Q: What are the two sequences?

A: The target is a phage head-tail joining protein from Oxalobacter, possibly just one domain of it: MAFTVEQFNAVEKALANGLLEVDYGGKRVRYRSMDELLRVRNLMRSELTASGLISGGNSNRGPAALAIFSRD

The starting binder is a nanobody: QVQLQESGGGLVQPGGSLRLSCTASESDSVIKYMGWYRQISGKERELVARINFILGNIDYSDSVKGRFTITRDNTKNTVYLQMNSLKRGDTAVYYCNAQIFRNDIIRNIWGQGTQVTVSS

Structure prediction before any mutation:
Amino acid sequence: MAFTVEQFNAVEKALANGLLEVDYGGKRVRYRSMDELLRVRNLMRSELTASGLISGGNSNRGPAALAIFSRD
Amino acid sequence: QVQLQESGGGLVQPGGSLRLSCTASESDSVIKYMGWYRQISGKERELVARINFILGNIDYSDSVKGRFTITRDNTKNTVYLQMNSLKRGDTAVYYCNAQIFRNDIIRNIWGQGTQVTVSS
């Protein structure tokens, strides 16, 4: 079902280093091109954002000030 | 637009083998899953086997584990389903499915279906 933040971070690391091979917790997957890997990263970001596991422009969340407010 | 081209299928005796293939046309979309579902007469369409094209893991239904093997051509968007030790209960229409991501939308693309008949 769901991608993990760890998998997304692995893709981002591969992109940053210009690599076509991504290590997903010991399982290595090789992609055909940087364009393909970018599309994979966009898919993972889309799903993680929709599931709330990462923040991708969340305008509906309360601000961090609520955490400060709860201290009293 | 992604299109699926299926081949294989047919009539075989119990204990026989068949191989299905399916190719997705090239596009600027990303395949998340690709594989086969089947529809046994009078029942709902069910997963047979699929490959996660992003992570590489494979899912099989319990009813086909050890008998069916799904593989991928690493150079193109093609999957193969090797069906061994076929039983009468495997008689169904087998549909290739590709789940694709494009323009922030996941869509399911289905093949036309391939009849597999296991009969003596």

Numbering is sequential along each chain, with no antibody scheme. All structures and outcomes here are computed predictions rather than experimental measurements.

Q: Where does the nanobody sit?

A: The target site combines helical residues, including Gln7, Arg39, Val40, Leu43 and Glu47, with Tyr24, Lys27 and Val29 on strands and Met1, Phe3, Tyr31 and Arg32 in loops. All three binder CDR loops reach it. Each candidate is compared with the template, the best design so far.

Q: The first candidate makes S27H in CDR1 and N57D in CDR2. Ser27 only grazes target Arg39, and Asn57 target Lys27. What happens?

A: Predicted affinity is essentially unchanged, and the template stays. His27 remains peripheral, while Asp57 forms a salt bridge with Lys27. Water may screen that charge pair, leaving little net benefit.

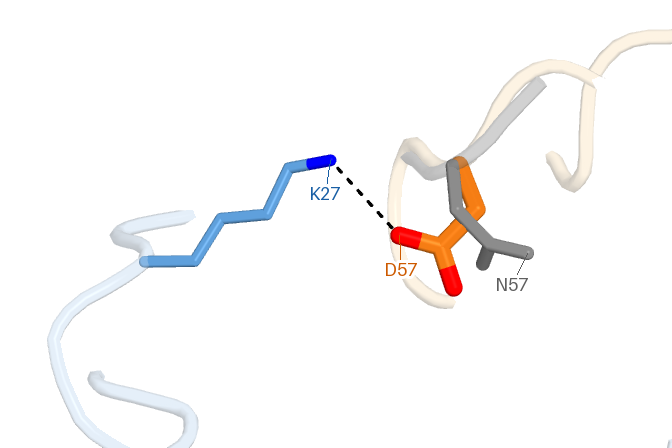
N57D near target Lys27, with the old side chain gray, the new one orange and target residues blue, as in all close-ups. These views use one predicted model apiece and draw its polar contacts as dashes; the description keeps to bonds found in a majority of the models.

Q: What about I54W with D104Q? Ile54 in CDR2 rests against target Phe3, Val40 and Leu43, with a backbone hydrogen bond to Tyr31. Asp104 in CDR3 skims target Ser46.

A: The calculation strongly disfavors the pair and finds no reliable binding arrangement. Tryptophan may be too bulky for that hydrophobic niche, though the substitutions are not tested separately.

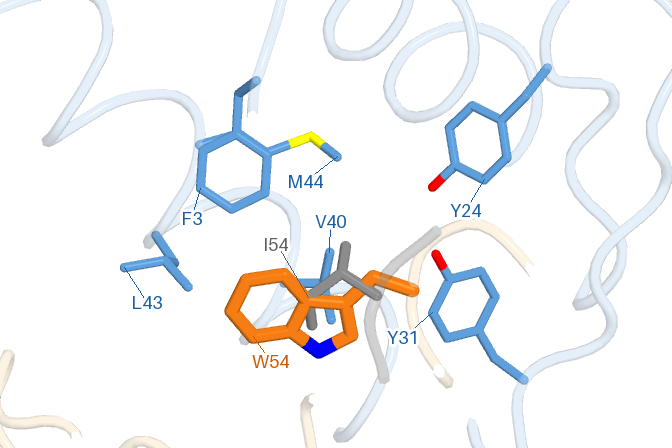
I54W among target Phe3, Tyr31, Val40 and Leu43.

Q: E26D and D28E exchange acids in CDR1. Glu26 has a salt bridge to target Arg32, and Asp28 a backbone hydrogen bond to target Arg39. Does it matter?

A: By the score it is about a tie, so neither is kept. Asp26 has no lasting contact and Glu28 only brushes Arg39, suggesting that the original polar links contribute little.

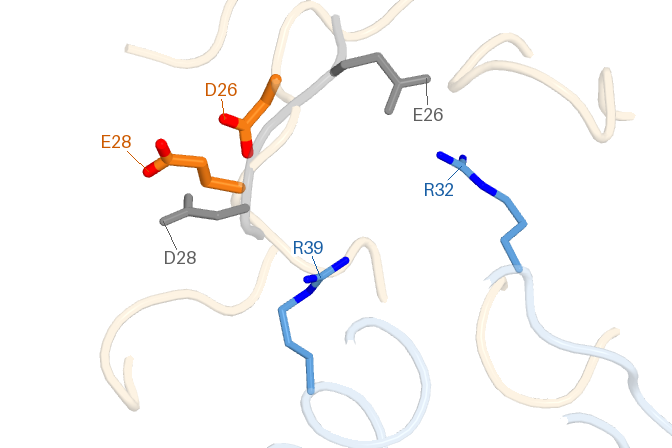
D28E and E26D beside target Arg32 and Arg39.

Q: Next come L55I and D104P. Leu55 in CDR2 lies against target Phe3, Gln7 and Tyr24, while Asp104 is at the edge near Ser46.

A: This candidate underperforms in silico, and its placement is uncertain. Isoleucine branches closer to the backbone than leucine and may fit less well, or proline may distort CDR3.

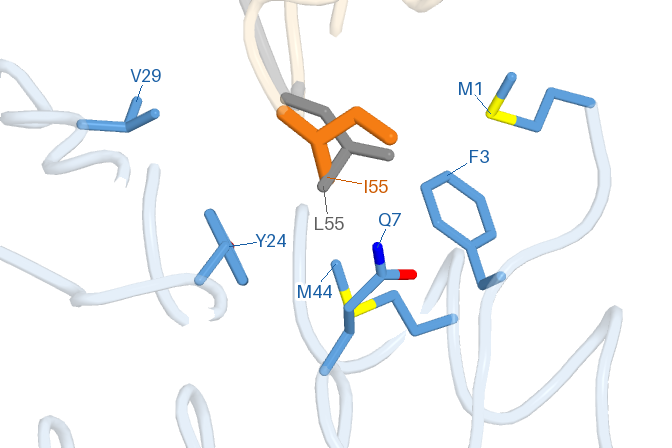
L55I near target Phe3, Gln7 and Tyr24.

Q: How do I54F, N57E and F101W fare? Ile54 occupies its niche, Asn57 grazes Lys27, and Phe101 in CDR3 covers target Asn42, Leu43 and Ser46.

A: Predicted affinity is much lower, with no trustworthy model of the complex. Enlarging two closely fitted side chains could cause crowding, but no single culprit emerges.

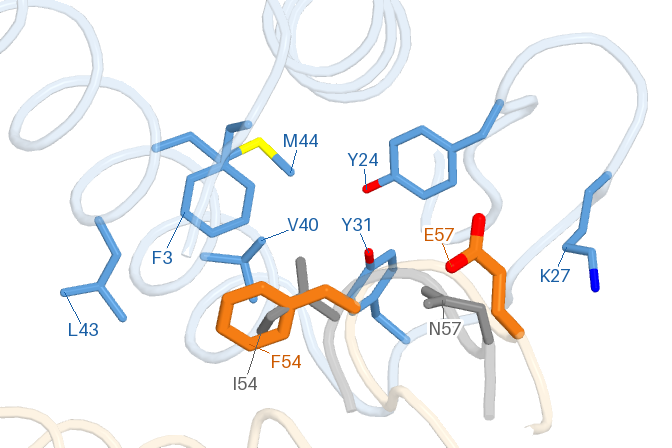
I54F and N57E with target Phe3, Lys27, Val40 and Leu43.

Q: And D28Y with K32Q, both in CDR1? Asp28 bonds through its backbone to Arg39. Lys32 lies along target Phe3 and Leu43 and pairs with Glu47.

A: They are predicted to destabilize the complex greatly, and no dependable pose results. Glutamine may cover the nonpolar surface less well than lysine's long stem, or tyrosine may disturb the loop.

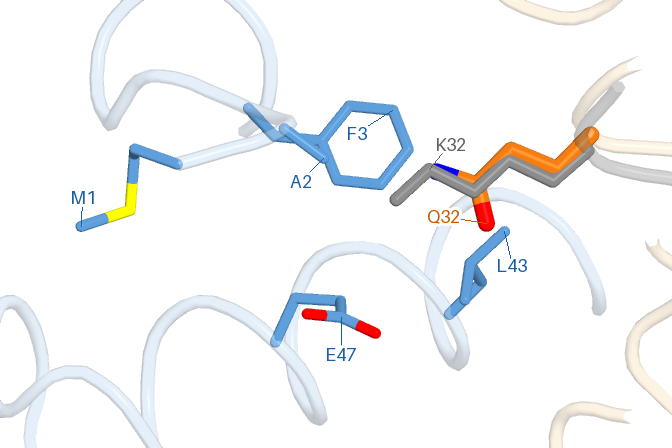
K32Q near target Phe3, Leu43 and Glu47.

Q: Another CDR1 pair is D28E and V30L. Both original residues meet only target Arg39, Asp28 by its backbone and Val30 by packing.

A: The calculation strongly favors this candidate, which becomes the template. Glu28 keeps the backbone bond, and Leu30 reaches Val40 and Leu43 as well as Arg39. Leucine's extra length probably buries more of the helix's hydrophobic face. It is the likelier contributor, since D28E appeared earlier in a neutral pair.

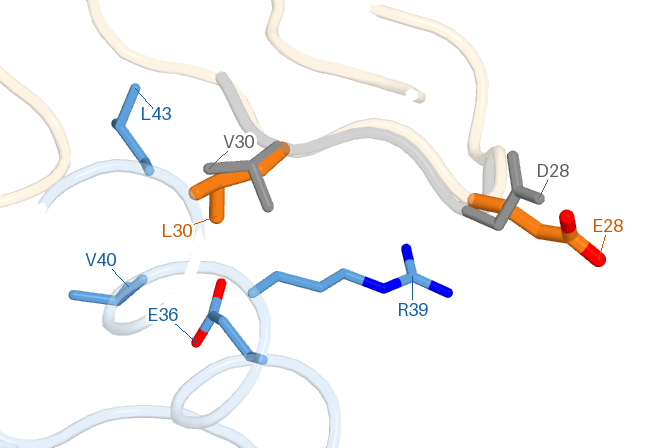
V30L and D28E by target Arg39, Val40 and Leu43, with the old binder laid onto the new pose.

Q: What follows from E28D and L30T, given Glu28's bond to Arg39 and Leu30's contacts with Arg39, Val40 and Leu43?

A: The result is far inferior by the score. Asp28 preserves the bond, but Thr30 hardly reaches Arg39 and leaves the other two. A short, polar side chain seems unable to cover this patch.

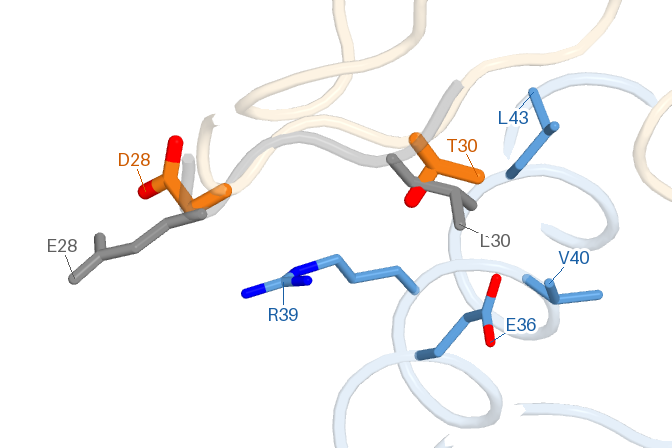
L30T and E28D beside target Arg39, Val40 and Leu43.

Q: Consider E28H, N57S and F101Y. Glu28 bonds to Arg39, Asn57 now brushes target Met1 and Lys27, and Phe101 spans Asn42, Leu43 and Ser46.

A: In silico, the trio underperforms badly. His28 retains the backbone bond and Ser57 grazes Lys27. Tyr101 hydrogen-bonds to Glu47 but keeps only Leu43 of its packing partners. Binder Leu30 and Lys32 both lose Leu43, and Lys32 loses Phe3. The new bond apparently cannot offset so much lost packing.

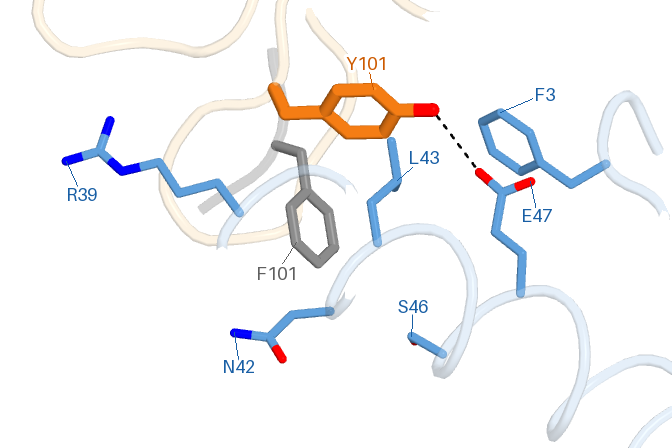
F101Y with target Asn42, Leu43, Ser46 and Glu47.

Q: What of E26Y, L30W and F101H? Glu26 has no persistent contact in this template, whereas Leu30 and Phe101 both sit on the helix bearing target Leu43.

A: Predicted affinity drops sharply, and the binder cannot be placed with confidence. Tryptophan could overfill position 30, while histidine offers a more polar ring than phenylalanine. Either might be responsible.

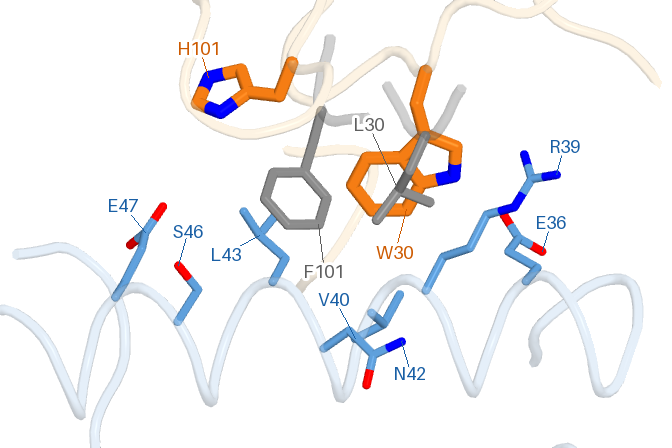
L30W and F101H along target Arg39, Val40, Asn42 and Leu43.

Q: N57L and F101E replace the asparagine skimming Met1 and Lys27 and the ring covering Asn42, Leu43 and Ser46. What is predicted?

A: A large destabilization of the complex. Leu57 leans on Lys27, whose backbone bond partner switches from binder Leu55 to Gly56. Glu101 makes no stable contact, and binder Lys32 loses Phe3. A carboxylate is probably a poor cover for Leu43.

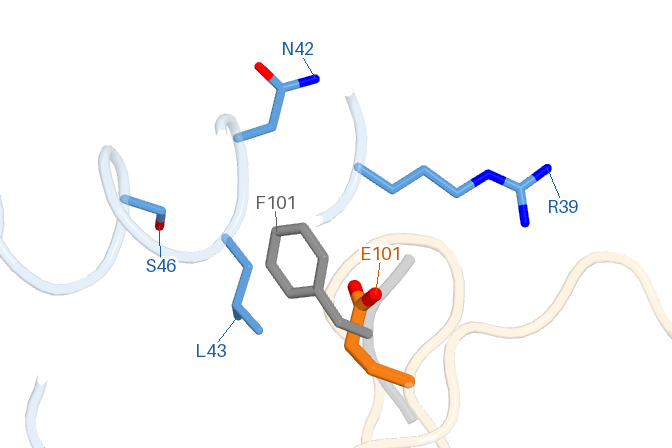
F101E near target Asn42, Leu43 and Ser46.

Q: In CDR2, I54T and G56Y alter the isoleucine against Phe3, Val40 and Leu43 and a glycine that just reaches target Lys27. How does that go?

A: It is heavily disfavored by the calculation, with no credible pose. Threonine puts a hydroxyl into a greasy niche, and tyrosine may not fit where glycine was.

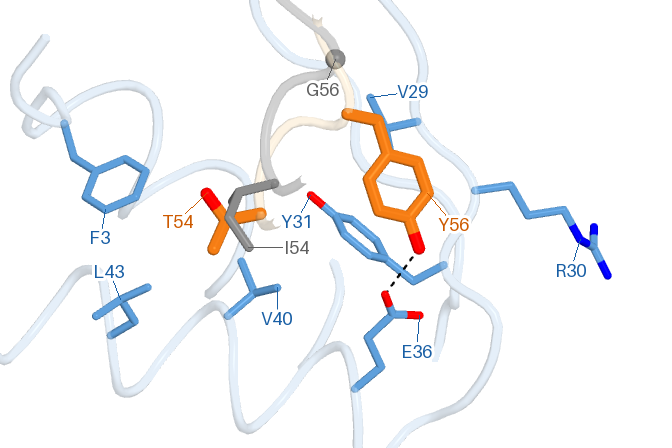
I54T and G56Y near target Phe3, Val29, Tyr31, Val40 and Leu43.

Q: In the same loop, what about G56A and N57Y? Gly56 lightly touches Lys27, and Asn57 both Met1 and Lys27.

A: This pair outperforms the template in silico and replaces it. Ala56 makes a backbone hydrogen bond to Lys27, and Tyr57 settles against Met1. Alanine may steady the loop while the ring buries methionine, though their shares are unknown.

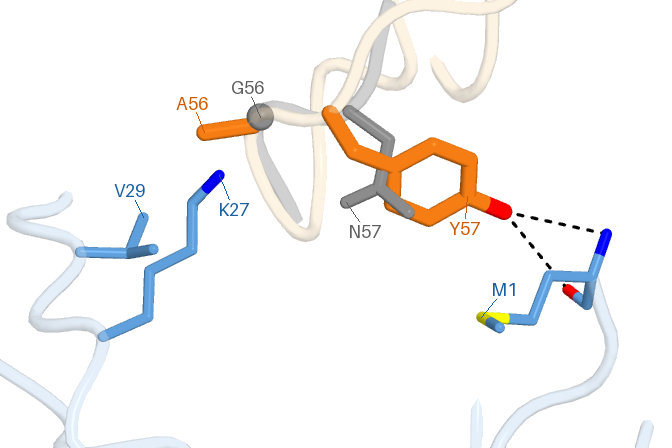
N57Y and G56A with target Met1, Lys27 and Val29.

Q: Next are Y33T and L55A. Tyr33 in CDR1 grazes target Met1, and Leu55 contacts Phe3, Gln7 and Tyr24.

A: By the score this is much inferior, and the binding mode is unresolved. Alanine would leave a gap beside two aromatic rings, and losing Tyr33 might also unsettle the nanobody's own structure.

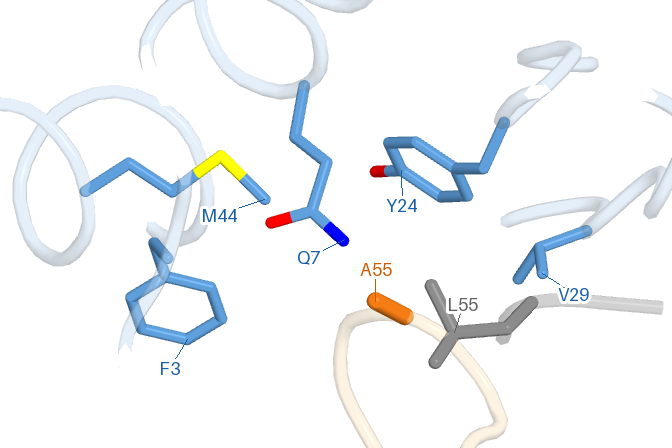
L55A near target Phe3, Gln7 and Tyr24.

Q: How about S29D, L55V and F101Y? Ser29 in CDR1 brushes Arg39, Leu55 meets Phe3, Gln7 and Tyr24, and Phe101 meets Asn42, Leu43 and Ser46.

A: Together they give far lower predicted affinity. Asp29 stays marginal, Val55 loses Gln7, and Tyr101 holds only Leu43. Binder Tyr57 gains packing with Lys27, but Ala56 loses its bond there. Thinner packing at both 55 and 101 is a plausible cause.

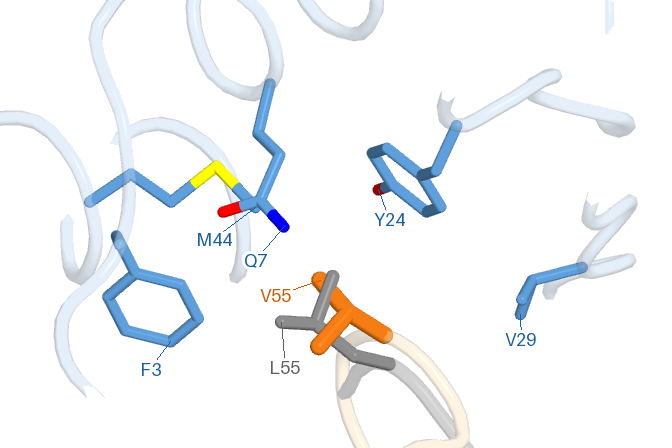
L55V with target Phe3, Gln7 and Tyr24.

Q: Take E28V, L30I and I106Y. Glu28 bonds to Arg39, Leu30 spans Arg39, Val40 and Leu43, and Ile106 in CDR3 skims Leu43 and Glu47.

A: The calculation disfavors them by a wide margin. Val28 keeps the backbone bond, and Tyr106 lies against Leu43 and Glu47, hydrogen-bonding to the latter. However, Ile30 falls short of Leu43 and binder Phe101 loses Asn42. Leucine's shape at 30 may matter beyond its hydrophobicity.

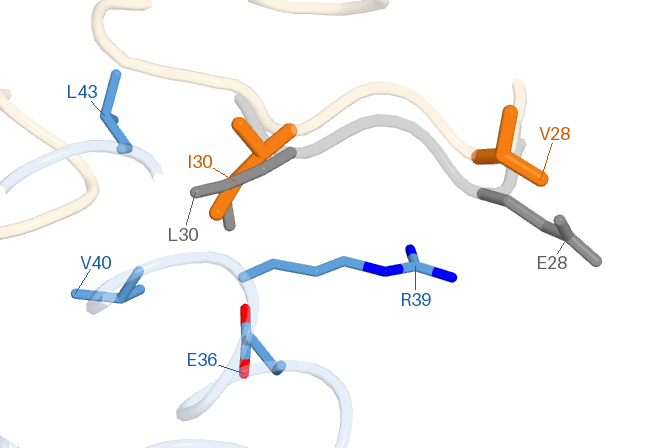
L30I and E28V by target Arg39, Val40 and Leu43.

Q: E28W, K32W and D104F are all aromatic. They replace residues touching Arg39, then Phe3, Leu43 and Glu47, and, lightly, Ser46. What results?

A: The candidate underperforms severely in silico, and the binder shifts. Trp28 has no steady partner, Trp32 moves to Arg39, Asn42 and Leu43, and Phe104 lands among Gln7, Tyr24, Lys27 and Val29, with a backbone bond to Tyr31. Binder Ile54 loses Leu43, and Phe101 loses Asn42 and Ser46. The added bulk seems incompatible with the earlier fit.

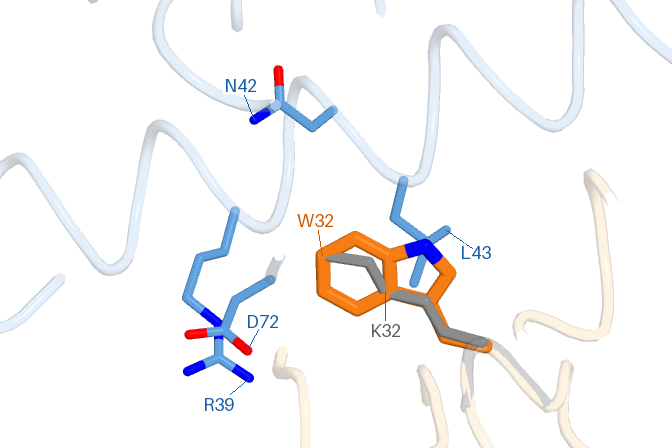
K32W near target Arg39, Asn42 and Leu43, with the old binder laid onto the new pose.

Q: And K32F, Y33F and I54V? Lys32 touches Phe3 and Leu43 and pairs with Glu47, Tyr33 grazes Met1, and Ile54 sits against Phe3, Val40 and Leu43.

A: Predicted affinity hardly moves, so the template stands. Phe32 contacts target Ala2, Phe3 and Leu43, while Phe33 has no lasting contact. Val54 loses Leu43 but keeps its backbone bond to Tyr31. Binder Tyr57 and Ile106 gain packing with Lys27 and Glu47, respectively. Gains may balance losses, and the salt bridge looks dispensable.

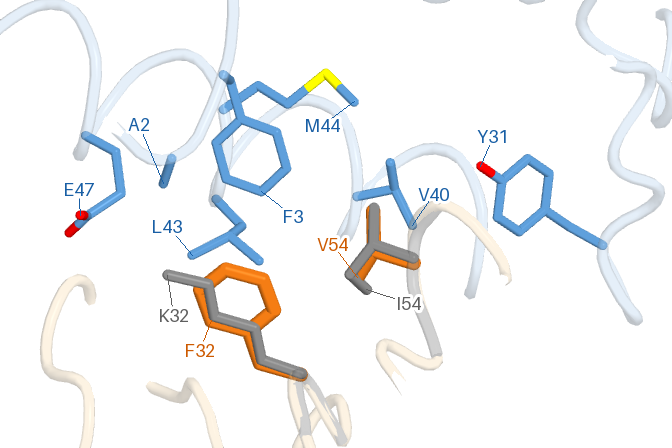
I54V and K32F among target Ala2, Phe3, Val40, Leu43 and Glu47.

Q: What do K32I, Y57F and D104G do? Lys32 has those same contacts, Tyr57 rests on Met1, and Asp104 skims Ser46.

A: They are predicted to stabilize the complex, and all are carried forward. Ile32 contacts only Leu43, Phe57 stays on Met1, and Gly104 remains marginal. Binder Asn52 and Leu55 now also press against Met1. Closer enclosure of that methionine, or removing a charge beside Leu43, could explain the gain, but no substitution is isolated.

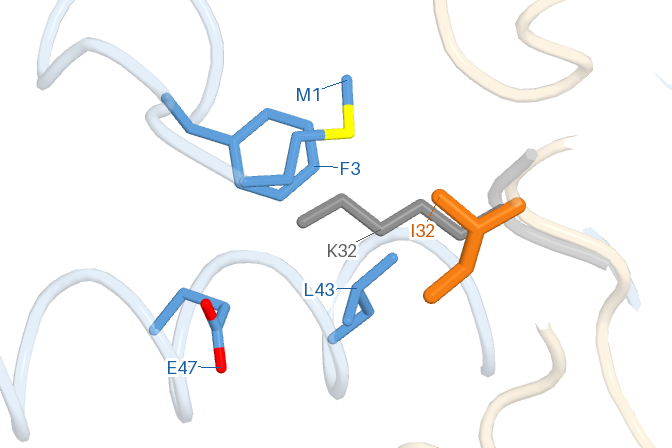
K32I near target Met1, Phe3, Leu43 and Glu47.

Q: Which design is best overall?

A: That last candidate, carrying D28E, V30L, K32I, G56A, N57F and D104G relative to the start. Its predicted affinity is much higher than the starting nanobody's, and its interface is modelled confidently: QVQLQESGGGLVQPGGSLRLSCTASESESLIIYMGWYRQISGKERELVARINFILAFIDYSDSVKGRFTITRDNTKNTVYLQMNSLKRGDTAVYYCNAQIFRNGIIRNIWGQGTQVTVSS

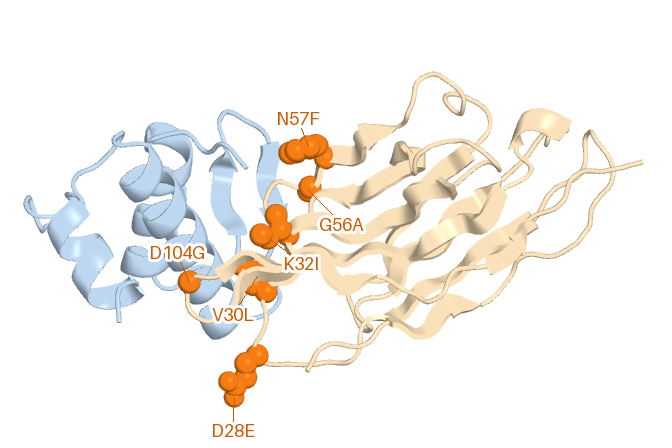
The final complex, with the target pale blue, the binder pale orange and side chains that differ from the start as orange spheres.

Q: What does this target want from a binder?

A: The predictions favor closely fitted hydrophobic side chains. Binder Leu30, Ile32 and Phe101 cover the target helix around Leu43. Ile54 nestles among target Phe3, Val40 and Leu43, while Leu55 meets Met1, Phe3, Gln7 and Tyr24. A small residue at 56, such as alanine against target Val29, and an aromatic at 57, against Met1, complete the patch. Backbone hydrogen bonds to target Lys27, Tyr31 and Arg39 support it. In the binder framework, Asn77 hydrogen-bonds to target Arg32, although Arg72 puts a like charge nearby.

The calculations argue against trading this packing for salt bridges or extra hydrogen bonds. Candidates with tryptophan at 30, 32 or 54, a polar residue at 30 or 54, or any tested replacement for Leu55 or Phe101 all fare worse. Because the substitutions come in groups, those warnings are inferences about each position.